# Designing a nanobody against a Mov34/MPN/PAD-1 family protein

Target, a Mov34/MPN/PAD-1 family protein from Paenibacillaceae: MNTLTMTSSCYKEILTYGYANLPFESCGVIASSNGERIDTFIPIINDHPNPLHYFSFQPQSWINTLYQLQRNNLQLIGYMHTHPNEEALPSSLDTIGFDNQQQQLLCIVSYKQKDSPYIRLYQHLPTKGMKDYPLMLT

Starting nanobody binder, numbered sequentially along its chain: EVQLVESGGGLVQAGGSLRLFCAASGFTVSDYPMAWLRQAPGKRREWVALILTDGSTYYADSVKDRFTISRDNAKNTVSLQMNSLKPEDTAIYFCARGRGFMINLWGQGTQVTVSS

Modelled complex:
């Protein structure tokens, strides 16, 4: 099983950000400065008109994130969003072309149990859909 | 079936120009953010140019003022005009579609080689 690790500080930052935005869904990207560890979380403003149940990247926030990733030589690892009242299970996603060019992870945070929130990672596989990706902290 | 197919790559001398095309099928390009990215040998894939649904365009610093992304809604295509090409522009160029600004569809890529 191929594993990128996640730093404990990044893990805590993701949880803290998502908690602070409850009851709304939060979103953002996860990135790596070295291609081996997920060490960076960049939040993106959720501008969906119904943020209790959905998210959408605010365009300017997303554009700023793209520039930040490039200017700081950060590798985009995947996309994050939160489930304020649901388990960290992926919803239906359009996965056509999702993994034929690079490995991208889906990072979902659950606050269904607010005193024990958790993060799951998923990877799209061409023949199997979304598969659990092991989360290894460092 | 939803697809993106890139074309227009090739060998060009430094200082020259090249125009890439991306043909979309199964969806309307003006309904999604569309992007060009590139990957040089041994390098990470990097975004190059972006066009949003409202027509706004954005460019990576390395290509600003040399490259132009545009959209032809009648032909359902996105294109990338590349001027003043440099050897460091040598890469496989990919067309991509965003959904909620997550990239969820990629083409197979077209090779651009800039000789000195």
């Amino acid at each position: 099983m191929n594993t990128l690790t996640m730093t404990s500080s990044c893990y805590k930052e993701i949880l803290t950000y998502g908690y602070a935005n409850l009851p709304f869904e939060s979103c953002g990207v996860i990135a790596s400065s070295n291609g081996e560890r997920i060490d960076t979380f960049i939040p993106i403003i959720n501008d969906h008109p119904n943020p209790l149940h959905y998210f959408s990247f605010q365009p300017q926030s997303w554009i700023n994130t793209l520039y930040q990733l490039q200017r700081n030589n950060l590798q985009l690892i995947g996309y994050m969003h939160t489930h304020p009242n649901e388990e960290a299970l992926p919803s239906s996603l359009d996965t056509i072309g999702f993994d034929n060019q690079q490995q991208q992870l889906l990072c979902i945070v659950s606050y269904k149990q607010k005193d024990s929130p958790y993060i799951r990672l998923y990877q799209h596989l061409p023949t199997k859909g979304m598969k659990d990706y092991p989360l290894m902290l460092t | 079936e939803v697809q993106l197919v890139e074309s227009g790559g090739g060998l060009v001398q430094a200082g020259g120009s090249l125009r890439l095309f991306c043909a979309a099928s199964g969806f309307t390009v003006s309904d999604y953010p569309m992007a060009w990215l590139r990957q040089a040998p041994g390098k990470r894939r990097e975004w190059v140019a972006l066009i949003l649904t409202d027509g706004s365009t954005y460019y990576a610093d390395s290509v600003k003022d040399r490259f132009t992304i545009s959209r032809d809604n009648a032909k359902n295509t996105v294109s990338l005009q590349m001027n003043s090409l440099k050897p460091e522009d040598t890469a496989i160029y990919f067309c991509a579609r965003g959904r909620g600004f997550m990239i969820n569809l990629w083409g197979q890529g077209t090779q651009v080689t800039v000789s000195s």

Every structure and binding outcome here is a computed prediction, not a measurement.

## Variant 1

With leucine in place of Gly98 in CDR3, is the binder predicted to lose grip on the target?

No, its modelled grip tightens. Glycine makes no lasting contact, whereas leucine rests against target Trp62, probably burying part of that hydrophobic ring. This variant becomes the parent sequence, on which further swaps build.

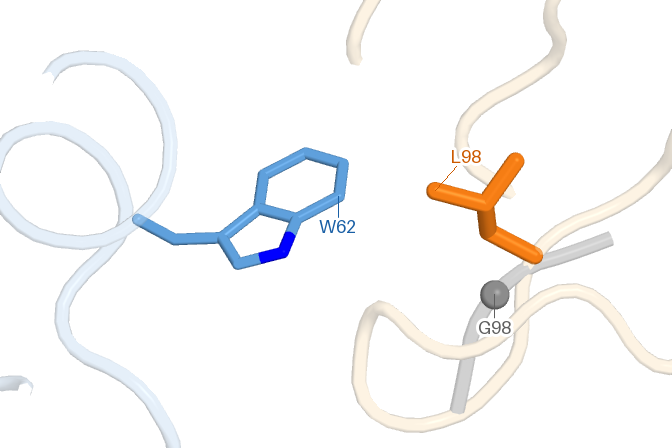
Leucine in place of binder Gly98 beside target Trp62, with the old residue gray, the new orange and the target blue. Only one of the repeated predictions is pictured each time, with dashes for its possible hydrogen bonds; only those that persist from model to model count as bonds in the text.

## Variant 2

Up, down or flat: where does predicted binding go with valine in place of Leu52 in CDR2 and asparagine in place of Met102 in CDR3?

Sharply down. Binder Leu52 only grazes target Pro59, while binder Met102 lies against target Tyr79. The variant cannot be placed reliably, so its contacts are unknown. Polar asparagine may suit that aromatic surface poorly, but neither swap is tested alone.

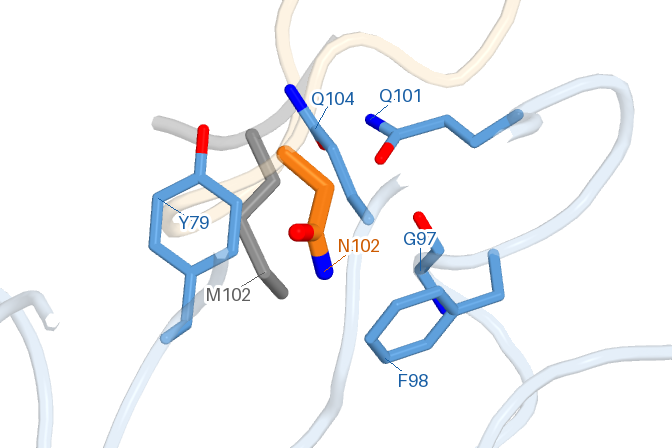
Asparagine in place of binder Met102, overlaid on the parent's pose near target Tyr79, Gly97 and Phe98.

## Variant 3

Going by the predictions, would I regret ordering alanine in place of Phe101 in CDR3?

Probably; modelled binding gets worse. Phenylalanine touches target Phe57, Pro59 and Trp62. Alanine loses Pro59, and its backbone hydrogen bond moves from target Trp62 to Tyr79. A methyl group presumably fills this site less well than a ring.

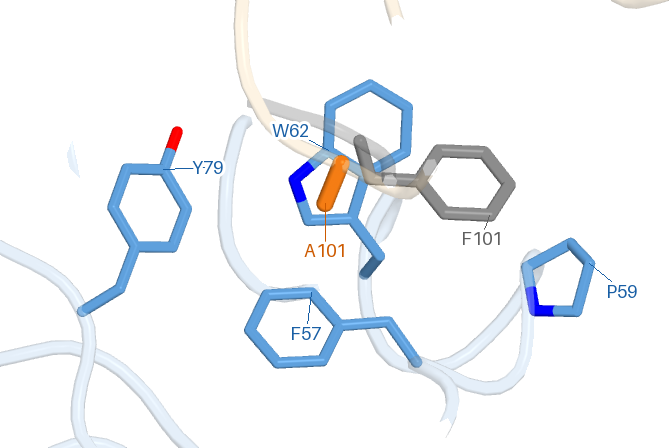
Alanine in place of binder Phe101, with target Phe57, Pro59, Trp62 and Tyr79.

## Variant 4

Does leucine in place of Tyr58 in CDR2 enhance predicted affinity over the parent sequence?

No, it is greatly diminished. Tyrosine leans on Ile63 in a target helix, while the leucine variant finds no dependable binding position. Hydrophobic character alone seems insufficient here.

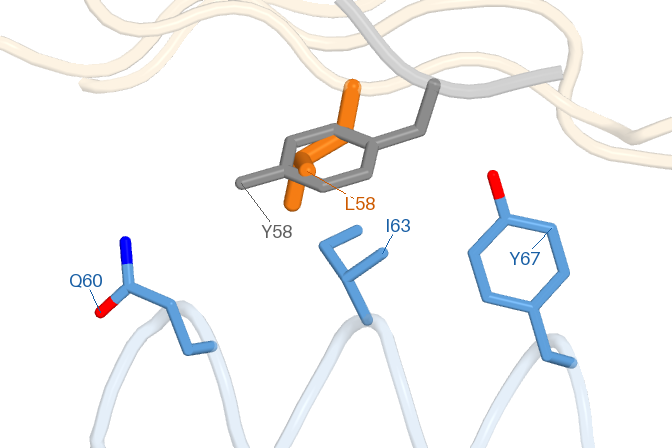
Leucine in place of binder Tyr58, with target Gln60, Ile63 and Tyr67.

## Variant 5

With glycine in place of Arg99 and proline in place of Met102, both in CDR3, would the modelled grip loosen?

Yes, it is predicted to loosen. Glycine gives up arginine's contact with target Ile96, though proline still meets target Tyr79. Binder Phe101 loses target Phe57 and Pro59, along with its backbone hydrogen bond to Trp62. Gains elsewhere, including a backbone bond from binder Gly100 to target Phe57, do not compensate. Together the swaps may reshape the loop.

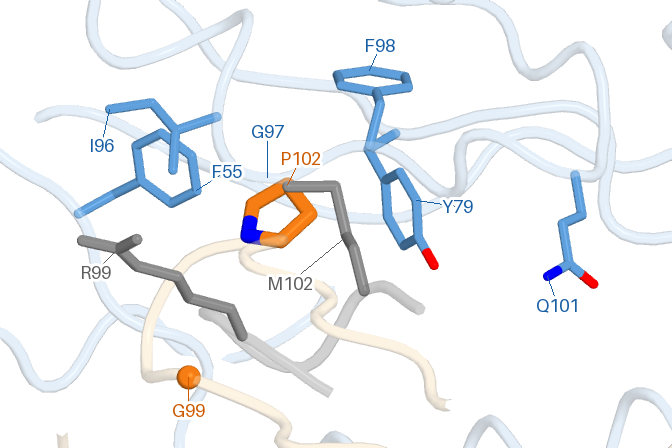
Glycine in place of binder Arg99 and proline in place of Met102, near target Tyr79 and Ile96.

## Variant 6

Is predicted binding up, down or flat with phenylalanine in place of Leu98 in CDR3?

Up. Both side chains sit against target Trp62. An aromatic partner may suit that ring, although the contacts show no difference to explain the gain. Phe98 joins the parent sequence.

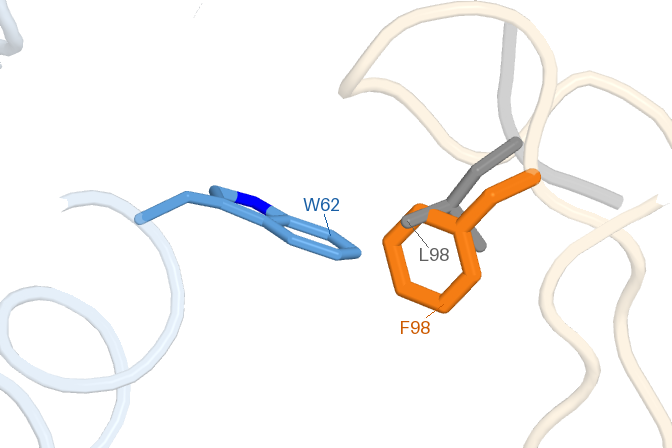
Phenylalanine in place of binder Leu98, beside target Trp62.

## Variant 7

Would I regret ordering isoleucine in place of Pro33 in CDR1 together with isoleucine in place of Tyr59 in CDR2?

No, predicted binding improves. Binder Ile33 reaches target Trp62, where proline has no stable contact. Binder position 59 keeps its hydrogen bond to target Tyr67, which needs only the backbone. The new packing is a plausible cause, but the swaps are not separated, and both are carried forward.

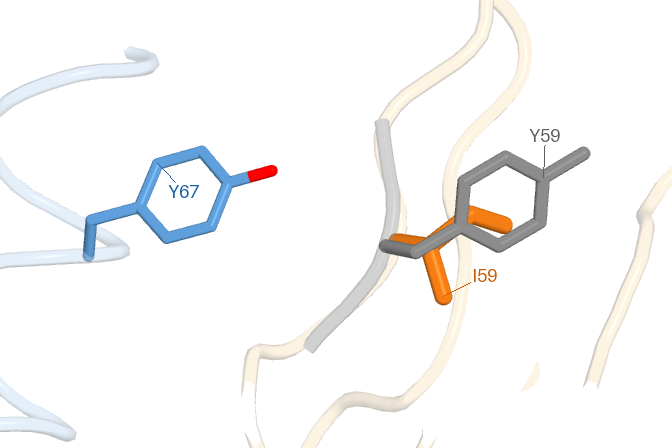
Isoleucine in place of binder Tyr59, beside target Tyr67.

## Variant 8

Is computed affinity enhanced by isoleucine in place of Leu50 in CDR2?

Yes, it is enhanced. Leucine merely brushes target Ile63 and Leu66, while isoleucine settles against Ile63. The two are the same size, so branching nearer the backbone probably fits this helix better. The swap is kept.

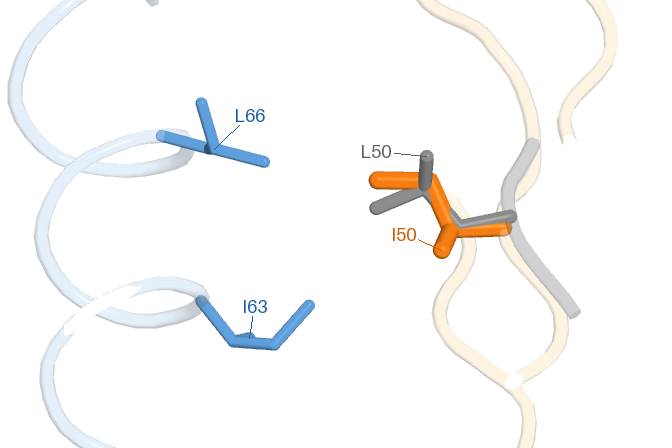
Isoleucine in place of binder Leu50, with target Ile63 and Leu66.

## Variant 9

If leucine returned in place of Phe98 in CDR3, would the binder lose grip?

No, its predicted grip stays about the same. Either residue contacts target Trp62. Binder Ile50 now also reaches that ring, and framework Trp47 gains a hydrogen bond to target Gln70. An aromatic side chain appears dispensable in this setting, but the parent sequence retains Phe98.

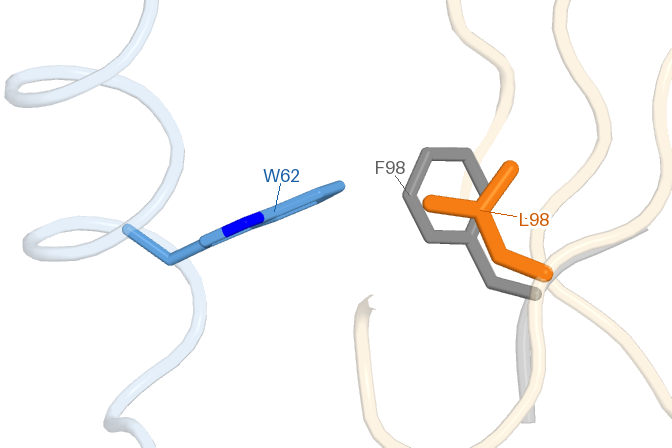
Leucine in place of binder Phe98, beside target Trp62.

## Variant 10

Up, down or flat: how does modelled binding respond to valine in place of both Ile50 and Ile59 in CDR2?

Down. Binder Val50 keeps target Ile63 and adds Trp62, and binder Val59 preserves the backbone bond to target Tyr67. Further contacts appear elsewhere, so the contacts do not explain the decline.

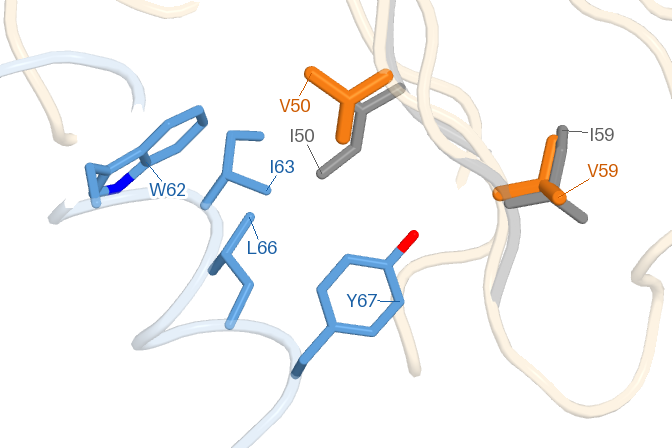
Valine in place of binder Ile50 and Ile59, with target Trp62, Ile63, Leu66 and Tyr67.

## Variant 11

Is leucine in place of Phe98 plus isoleucine in place of Met102, both in CDR3, an order I would regret?

No, binding is expected to improve. Binder Leu98 stays on target Trp62. Binder Ile102 keeps methionine's contacts with target Tyr79, Gly97 and Phe98, and adds Gln101. Binder Arg99 and Asn104 also pick up target Ile96 and Gly97, respectively.

Since the leucine swap alone is neutral in variant 9, isoleucine likely supplies the gain, perhaps by seating CDR3 better against the target loop. Both swaps enter the parent sequence.

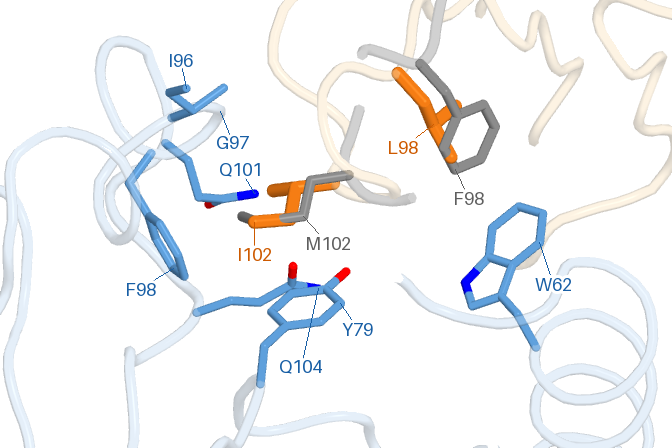
Leucine in place of binder Phe98 and isoleucine in place of Met102, near target Trp62, Tyr79, Gly97, Phe98 and Gln101.

## Variant 12

Do tyrosine in place of Ile50 and glutamate in place of Tyr58, both in CDR2, enhance predicted affinity?

No, it falls steeply. In the parent sequence, Ile50 meets target Trp62 and Ile63, while Tyr58 hydrogen-bonds to target Gln60 and lies along Ile63 and Tyr67. The variant yields no trustworthy complex. Crowding from the new tyrosine, a charge beside hydrophobic surface, or both could be responsible.

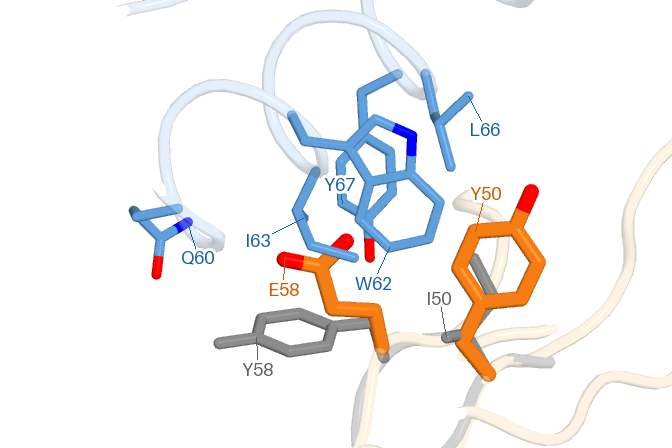
Tyrosine in place of binder Ile50 and glutamate in place of Tyr58, overlaid on the parent's pose near target Gln60, Trp62, Ile63 and Tyr67.

## Variant 13

Would phenylalanine in place of Asn104 in CDR3 weaken the binder's hold?

Yes, its predicted hold loosens greatly. Asparagine nestles against target Gly97 and makes a backbone hydrogen bond to target Asn100. Phenylalanine only skims target Asp99, and binder Arg99 loses target Ile96. The bulky ring may push the two loops apart.

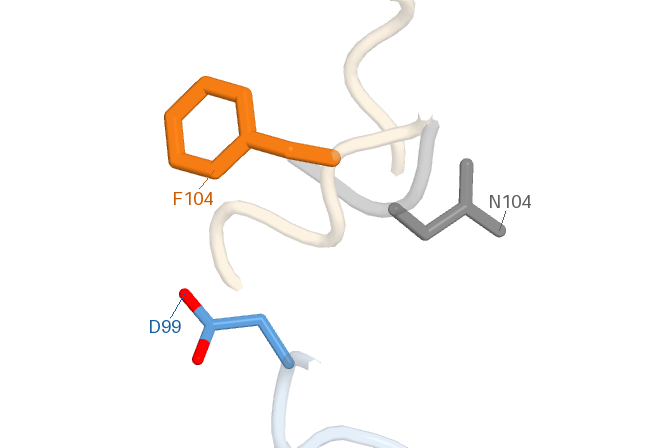
Phenylalanine in place of binder Asn104 near target Asp99, with the parent overlaid on the variant's pose.

## Variant 14

Does predicted binding go up, go down or stay flat with leucine in place of Ile50 and phenylalanine in place of Tyr58 in CDR2?

Far down. Both new residues touch more of the target helix, but phenylalanine lacks tyrosine's hydroxyl, and the hydrogen bond to target Gln60 disappears. Framework Arg44 loses its bond to target Asn73, and binder Trp47 and Asn104 lose their packing against target Gln70 and Gly97, respectively. The binder may have shifted, though neither swap can be blamed alone.

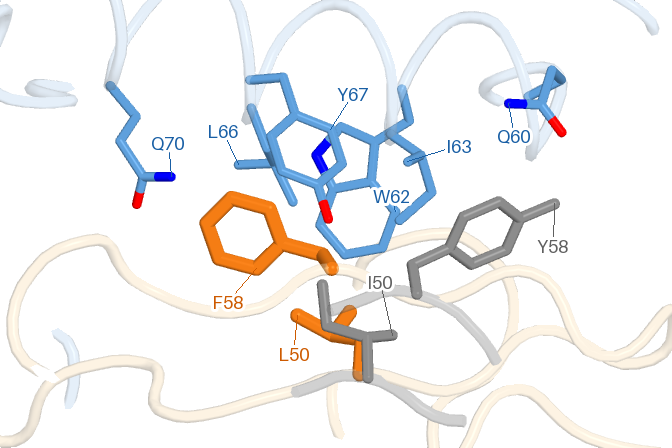
Leucine in place of binder Ile50 and phenylalanine in place of Tyr58, near target Gln60, Ile63, Leu66 and Tyr67.

## Variant 15

Would I be sorry to order leucine in place of Ile103 with glycine in place of Asn104 in CDR3?

Probably; computed binding gets much worse. The backbone hydrogen bonds from these positions to target Gln101 and Asn100 give way to glancing contacts around target Gly97 and Asp99. Binder Phe101 regains target Pro59, but altered branching and a flexible glycine may leave the loop poorly aligned.

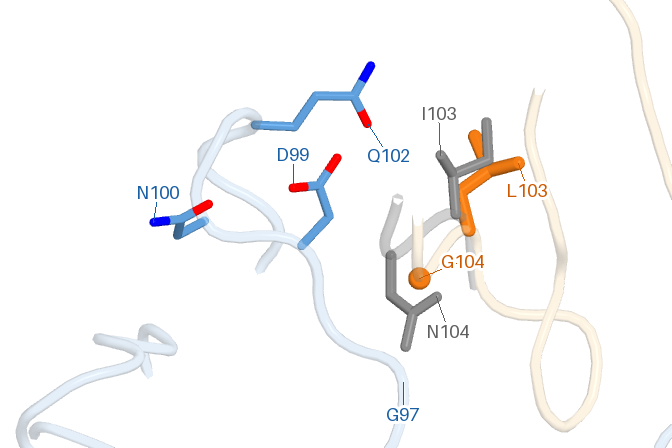
Leucine in place of binder Ile103 and glycine in place of Asn104, with target Gly97, Asp99, Asn100 and Gln102.

## Variant 16

Does asparagine in place of Phe101 in CDR3 raise predicted affinity above that of the parent sequence?

No, it is greatly diminished. Asparagine still touches target Phe57 and Trp62, and adds packing and a backbone hydrogen bond to target Tyr79. However, binder Asn104 loses target Gly97 and Asn100. Alanine makes the same Tyr79 bond in variant 3, suggesting that smaller residues let the loop settle less favorably.

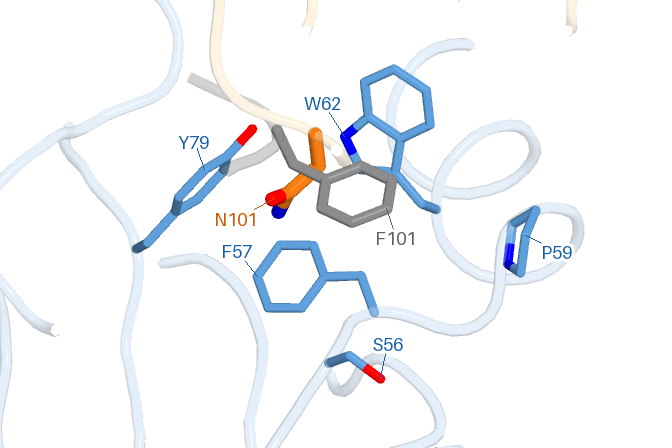
Asparagine in place of binder Phe101, near target Phe57, Pro59, Trp62 and Tyr79.

## What this target wants from a binder

The best design overall is variant 11: EVQLVESGGGLVQAGGSLRLFCAASGFTVSDYIMAWLRQAPGKRREWVAIILTDGSTYIADSVKDRFTISRDNAKNTVSLQMNSLKPEDTAIYFCARLRGFIINLWGQGTQVTVSS

It is predicted to bind far better than the starting nanobody, with a confidently modelled interface. Its new residues are Ile33, Ile50, Ile59, Leu98 and Ile102.

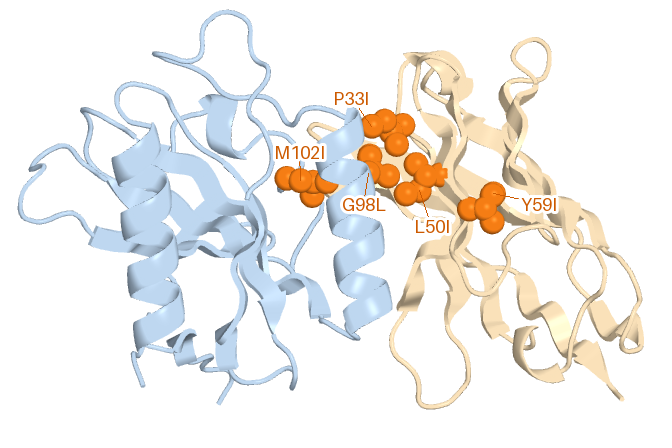
The whole final complex, with the target pale blue, the binder pale orange and side chains that differ from the start as orange spheres.

The predictions favor hydrophobic cover around target Trp62 and Ile63: isoleucine at binder positions 33 and 50, leucine or phenylalanine at 98, and phenylalanine at 101. Along the target helix, they favor keeping binder Tyr58, which offers both a ring and a hydrogen bond, while binder position 59 contributes through its backbone. Framework Arg44, Trp47 and Asp61 extend the interface, the last through a salt bridge to target Arg71, though none is varied.

Against target Tyr79 and the loop from Ile96 to Gln101, the models favor isoleucine at binder position 102, with Arg99, Ile103 and Asn104 retained for their packing or backbone hydrogen bonds.

The predictions disfavor small or polar residues at binder position 101, leucine at 58 and a bulky ring at 104. Less certainly, because the swaps come in pairs, they also disfavor introducing glycine or proline into CDR3, asparagine at 102, valine or tyrosine at 50, and glutamate or phenylalanine at 58.